# Fitting a minibinder to a Halarchaeum nucleoside 2-deoxyribosyltransferase

A surface that mixes exposed hydrophobic groups with charges poses a double problem: a binder has to cover the greasy parts while finding partners for the polar groups it takes out of water. The site on nucleoside 2-deoxyribosyltransferase from Halarchaeum was such a surface, with a helix displaying proline, methionine and phenylalanine beside loops rich in aspartate and arginine.

Target sequence: MRLYFAAPLFNPMERSFNADLTAELEDAGHDVFLPQRDGVETVDREFDSEAERMETIFELDREGVVESDAVVAVLDGRVPDEGVMVEIGIAHENDVPVFGLKTDDRVFAPDETLNAMIHGALTTLDDSADALLDTVESRTE

Starting binder, 92 residues: GLEELRRYREEILALDFFNASDRNQEFKEYMDELFDRFEDWFENGGDPDNPYDRYEMLRIIDDFENALHYVKYYGLYTADMQEFYEFLESLR

Predicted starting complex, target first:
């Protein structure tokens, strides 16, 4: 299965988690697009303007989502990453399945459950990497 | 306060865990940068009752907690880190 890995990538702990889960998915025989490894921003490339840079990043990431068989979405954090939220919205509107992973129990407010708009965009929701790997395998052709 | 933050900085960054691998040293460098940001926030007169100062404080706390979550996920979490997490939560 061709997977787009949608996750926060702004600190080394996040990047390490993303890389490790990507390696497990690839060991299981999936083809994973990992933005921190494979994305436009990993290439030393110059743009004529900041606006051009931002548009190029958006369009290539959007194409990556739409052309994938599914999205793996890491929803960790007291507030999920805003980039991931845009990506799962794009996936949902293009009938691309979204396999959600939420490994922590931090919430914005006491007794708050996952936001209804996020929940509605998900195909599945798992609470461990092992459960997610089983979910992805069960959905493979 | 700042004095408590400096105490946690010394305790956390001295943990042997950070010296165990190149990956763990990257975690140390990131934590060191977050401590710099939070100490600067205090030293520049950060006021948790001012909405703009409070917003910045909460962003720094969230960045700490996001990083600590994956240390916990990997089973590398210490009692000192748990005490620091509880200190951060007390500031919310």

All structures and binding effects described here were predicted by computation, and none was measured.

At the start, binder helix 3 lay along the target from Asn11 to Asp20. Helix 4 reached from the target's Met13 and Phe17 to its charged loops, and helix 5 met target Arg78. Each trial edited the best design so far, called the template, and was ranked against it. Edits always refer to binder residues.

## The Met13 patch and the neighboring Arg106

Trial 1, Y30S+A67G, ranked worse than the starting template. On binder helix 3, Tyr30 had covered target Asn11, Pro12 and Met13, whereas serine reached only the last two. On helix 4, Ala67 had rested against target Met13, which glycine only grazed. Both edits removed packing surface, and glycine tends to loosen helices, so either could have been responsible.

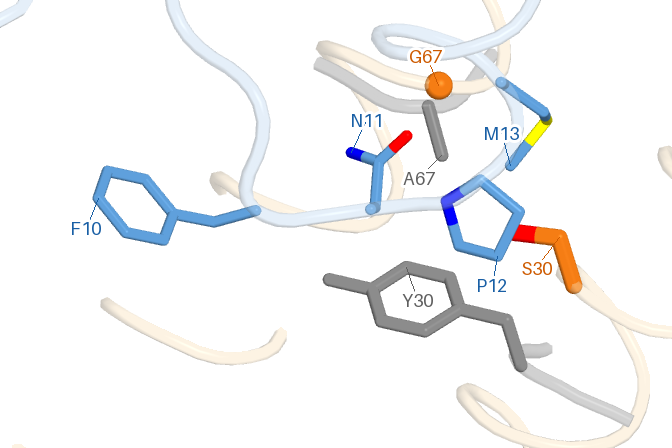
Y30S+A67G beside target Asn11, Pro12 and Met13, with old side chains in gray, new ones in orange and target residues in blue. Throughout, dashed lines are the polar contacts of just the one model drawn; the discussion ignores those that don't recur across predictions.

Trial 2 introduced N24Y+N66D, and the predicted effect was positive. On binder helix 4, Asp66 turned a hydrogen bond with target Arg106 into a salt bridge, which may have outweighed its closeness to the target's negative Glu14. Binder position 24, on helix 3, had no lasting target contact before or after, although an indirect contribution could not be excluded. Both edits entered the template.

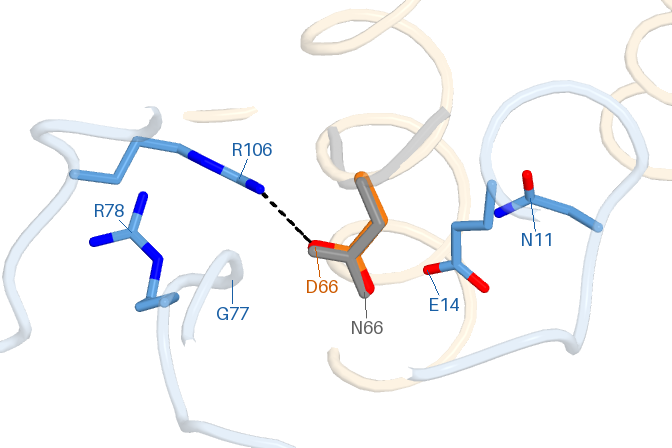
N66D among target residues including Glu14, Arg78 and Arg106.

In trial 3, F27W+F64L ranked better and was carried forward. Binder Trp27, on helix 3, kept phenylalanine's packing against target Pro12, Met13 and Ser16 and added a hydrogen bond to Ser16. An indole offers a broad face and an NH donor, a plausible match for a greasy patch with a polar edge. Binder position 64, on helix 4, engaged the target in neither form, but the edits were not tested separately.

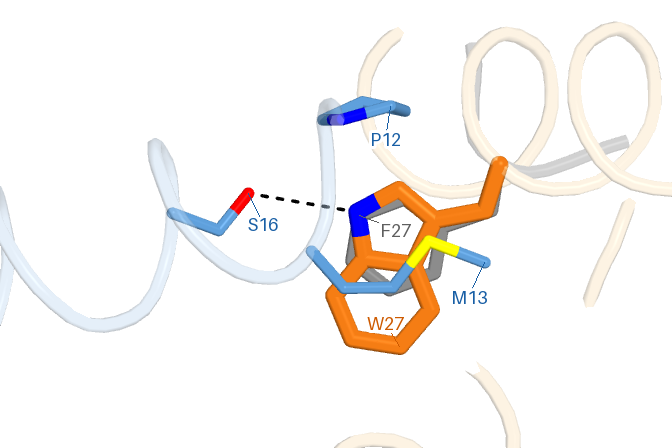
F27W with target Pro12, Met13 and Ser16.

Trial 4 made the single edit V71L, which ranked better and joined the template. Binder Val71, on helix 4, had lost touch with target Met13 in the preceding trial, and the longer leucine reached it, probably enclosing the methionine more snugly. Elsewhere, binder Met31 left that methionine, while binder Tyr30 and His69 gained hydrogen bonds to target Asn11 and Asp76, respectively.

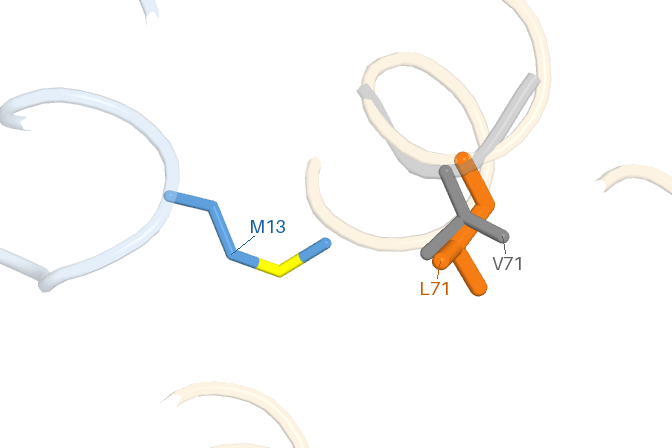
V71L with target Met13.

## Along the target helix

For Y30M+Y73M, in trial 5, the predicted effect was negative. Binder Met30 still lay against target Asn11, Pro12 and Met13 but lacked tyrosine's hydrogen bond to Asn11. On helix 4, binder Tyr73 had spanned target Phe17 and Thr103, and methionine retained only Phe17. Flexible chains seemed to substitute poorly for one or both rings.

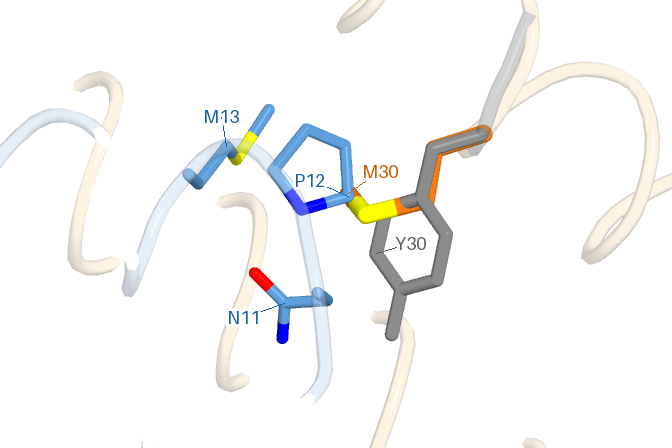
Y30M with target Asn11, Pro12 and Met13.

Trial 6, Y70F, ranked about level with the template and was not kept. Either ring at this helix 4 position sat against target Met13, Glu14 and Phe17, suggesting that the hydroxyl added little. Binder His69 lost its contacts with target Asp76 at no evident cost.

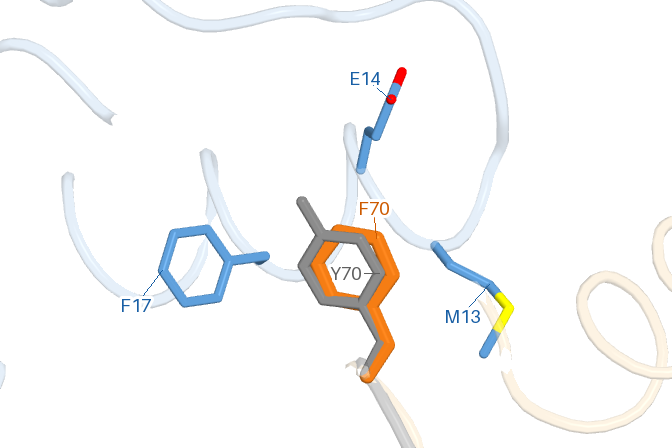
Y70F with target Met13, Glu14 and Phe17.

With R23K+E65Y, trial 7 ranked worse. Binder Lys23, on helix 3, preserved arginine's contact with target Ser16 and its salt bridge to Asp20. On helix 4, binder Glu65 had paired with target Arg78 and made a backbone hydrogen bond with Arg106; tyrosine exchanged these for packing against target Arg106 and Phe108. The lost charge pair was the likelier cause, though it was not isolated.

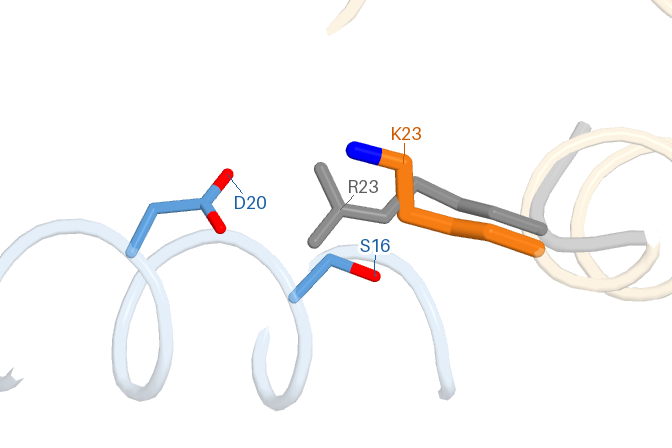
R23K with target Ser16 and Asp20.

## The charged loops

Trial 8 combined D66T+H69W, with a negative predicted effect. Binder Thr66 offered target Arg106 a hydrogen bond in place of a salt bridge. Nearby on helix 4, binder Trp69 spread over target Thr103, Asp104 and Asp105 but gave up histidine's hydrogen bonds to Asp76 and Thr103. The salt bridge from binder Lys72 to target Asp105 also disappeared. Added bulk apparently did not make up for the lost polar pairing.

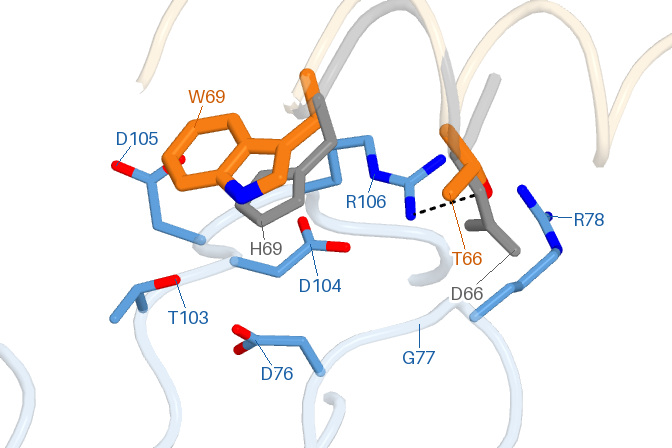
D66T+H69W with target loop residues including Asp76, Thr103, Asp104 and Arg106.

## Around Met13 and Phe17

A67M+R92L, in trial 9, ranked worse. Binder Met67 touched target Met13 just as alanine had, finding no new partner for its extra length. At the binder's C-terminus, Leu92 removed a like-charge encounter with target Arg78 but also the packing against it, and binder Asp62 lost its salt bridge to that arginine. Either crowding at position 67 or a looser hold on Arg78 might have explained the result.

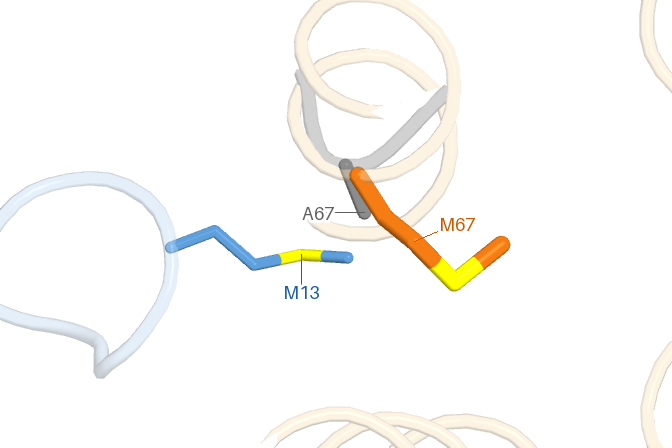
A67M with target Met13.

Trial 10 tested W27M+Y70K, and the predicted effect was strongly negative. Binder Met27 held only target Met13, giving up Pro12 and Ser16 along with the hydrogen bond. Binder Lys70 gained a salt bridge to target Asp76 and still touched Met13 and Phe17, but left Glu14. The new charge pair seemed unable to repay the removal of two aromatic rings from the hydrophobic patch.

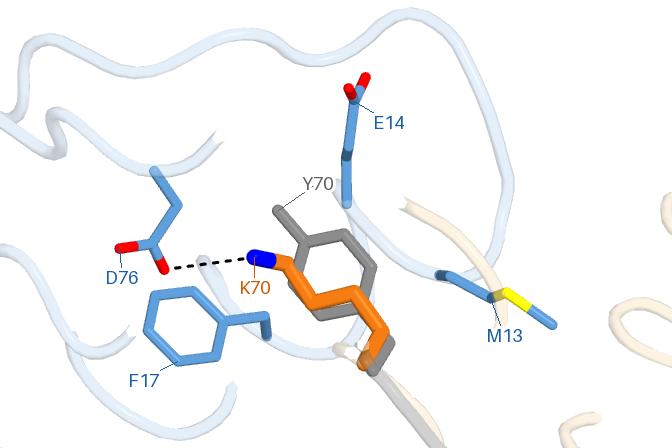
Y70K with target Met13, Glu14, Phe17 and Asp76.

In trial 11, Y70L+L71H ranked worse. Both binder positions kept their target partners, so the contacts alone did not explain the outcome. Leucine may have covered the surface less fully than a flat ring, or polar histidine may have been a poor neighbor for target Met13.

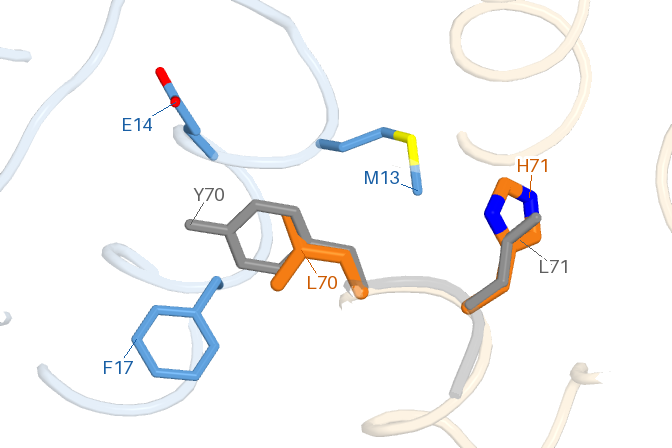
Y70L+L71H with target Met13, Glu14 and Phe17.

## The rim and its surroundings

The edits of trial 12, R23V+E65K, had a negative predicted effect. Binder Val23 merely brushed target Ser16 and could not pair with Asp20. Binder Lys65 leaned on target Arg106, but the charge reversal removed the salt bridge to Arg78. As in trial 7, replacing Glu65 accompanied a worse rank, though here the loss at position 23 could have mattered as much.

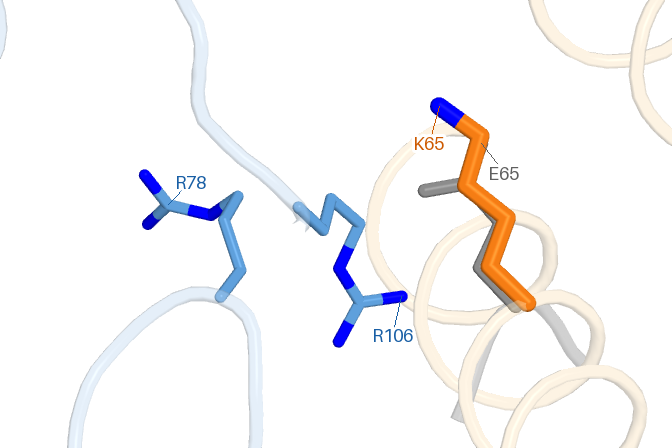
E65K with target Arg78 and Arg106.

Trial 13, Y30W, left the ranking essentially unchanged, and the template kept its tyrosine. Binder Trp30 covered target Asn11, Pro12 and Met13 without the hydrogen bond to Asn11. This suggested that a broad aromatic face counted for more here than that particular bond.

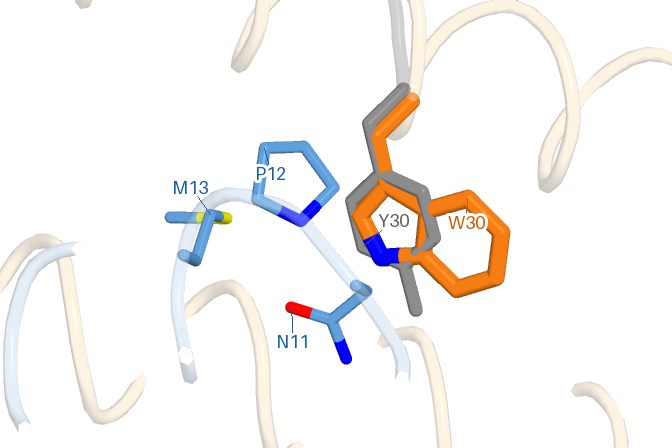
Y30W with target Asn11, Pro12 and Met13.

For A79P, in trial 14, the predicted effect was roughly neutral, and the edit was not adopted. Neither residue at this position on binder helix 5 made sustained contact with the target. Proline often disrupts helices but appeared to be tolerated here.

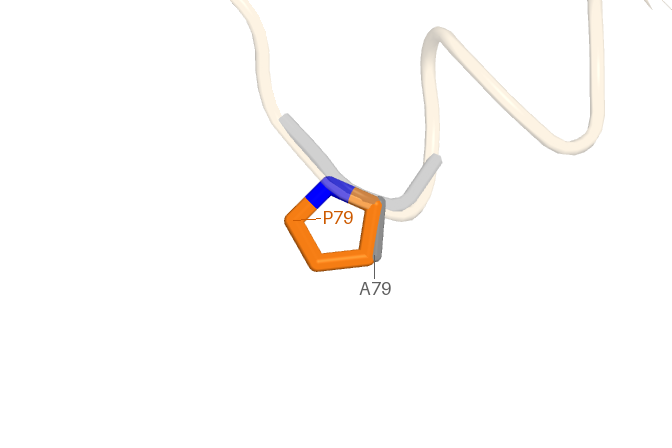
A79P on the binder, with no target residue near enough to be drawn.

Trial 15, K72G+Y73V, ranked worse. On binder helix 4, Gly72 abolished lysine's salt bridge to target Asp105, while Val73 kept target Phe17 but fell short of Thr103. That same Thr103 contact had gone with methionine in trial 5. Glycine and valine are also relatively poor helix formers, so the cost may have been partly structural.

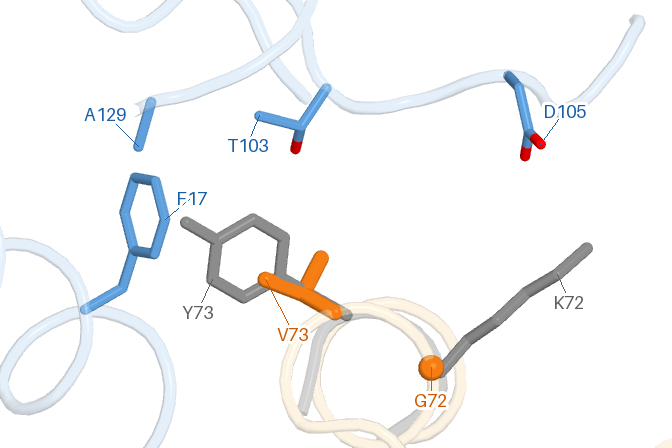
K72G+Y73V with target Phe17, Thr103, Asp105 and Ala129.

## The surface around Pro12

In trial 16, W27V+Y30Q ranked far worse. Binder Val27 reached only target Met13, losing Pro12 and Ser16. Binder Gln30 stayed against target Asn11 and Pro12 but lost Met13 and the hydrogen bond to Asn11. As in trial 10, a large drop followed the removal of Trp27 together with another ring, which pointed to aromatic coverage without isolating the tryptophan's share.

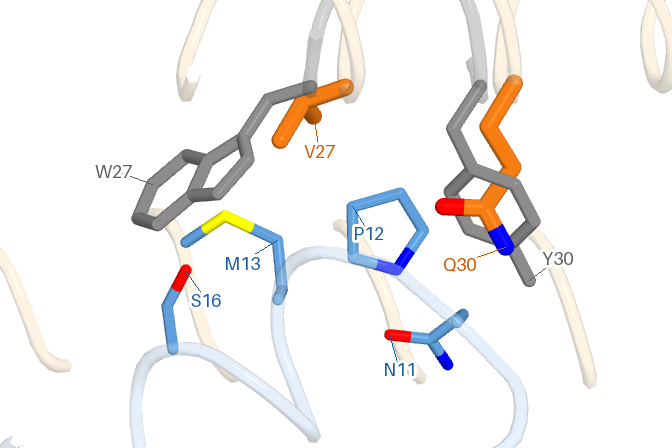
W27V+Y30Q with target Asn11, Pro12, Met13 and Ser16.

## The whole interface

The best design was the template established in trial 4, carrying N24Y+F27W+F64L+N66D+V71L. It ranked far better than the start, and its interface was predicted with confidence.

Final sequence: GLEELRRYREEILALDFFNASDRYQEWKEYMDELFDRFEDWFENGGDPDNPYDRYEMLRIIDDLEDALHYLKYYGLYTADMQEFYEFLESLR

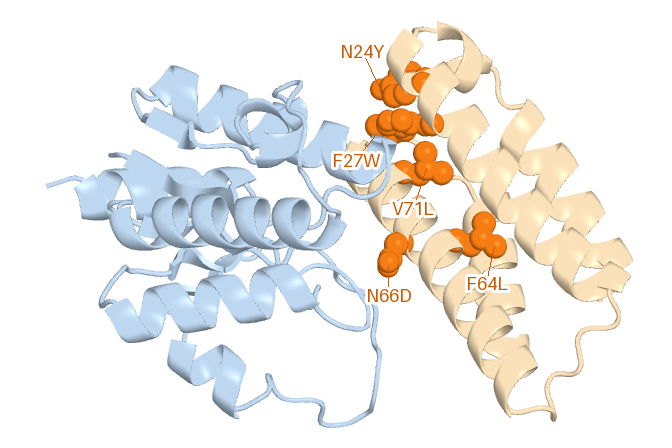
The final complex, with the target in pale blue, the binder in pale orange and side chains that differ from the start as orange spheres.

The predictions favored a binder that surrounded target Met13 and its neighbors with rings and fitted aliphatic groups. On the binder, this meant tryptophan at 27, tyrosine or tryptophan at 30, tyrosine or phenylalanine at 70, alanine at 67 and leucine at 71. Only Leu71 was shown to help by itself; preferences drawn from paired edits were less certain.

Around that center, the predictions favored complementary charges: binder Asp66 facing target Arg106, binder Glu65 facing target Arg78, binder Arg23 facing target Asp20 and binder Lys72 facing target Asp105. They also favored keeping binder His69 and Tyr73 against target Thr103. The changes to avoid, as far as these predictions went, were trading interface rings for small or flexible chains, giving up salt bridges for bulk, placing glycine in helix 4, and putting polar or charged side chains in place of the hydrophobic ones around target Met13.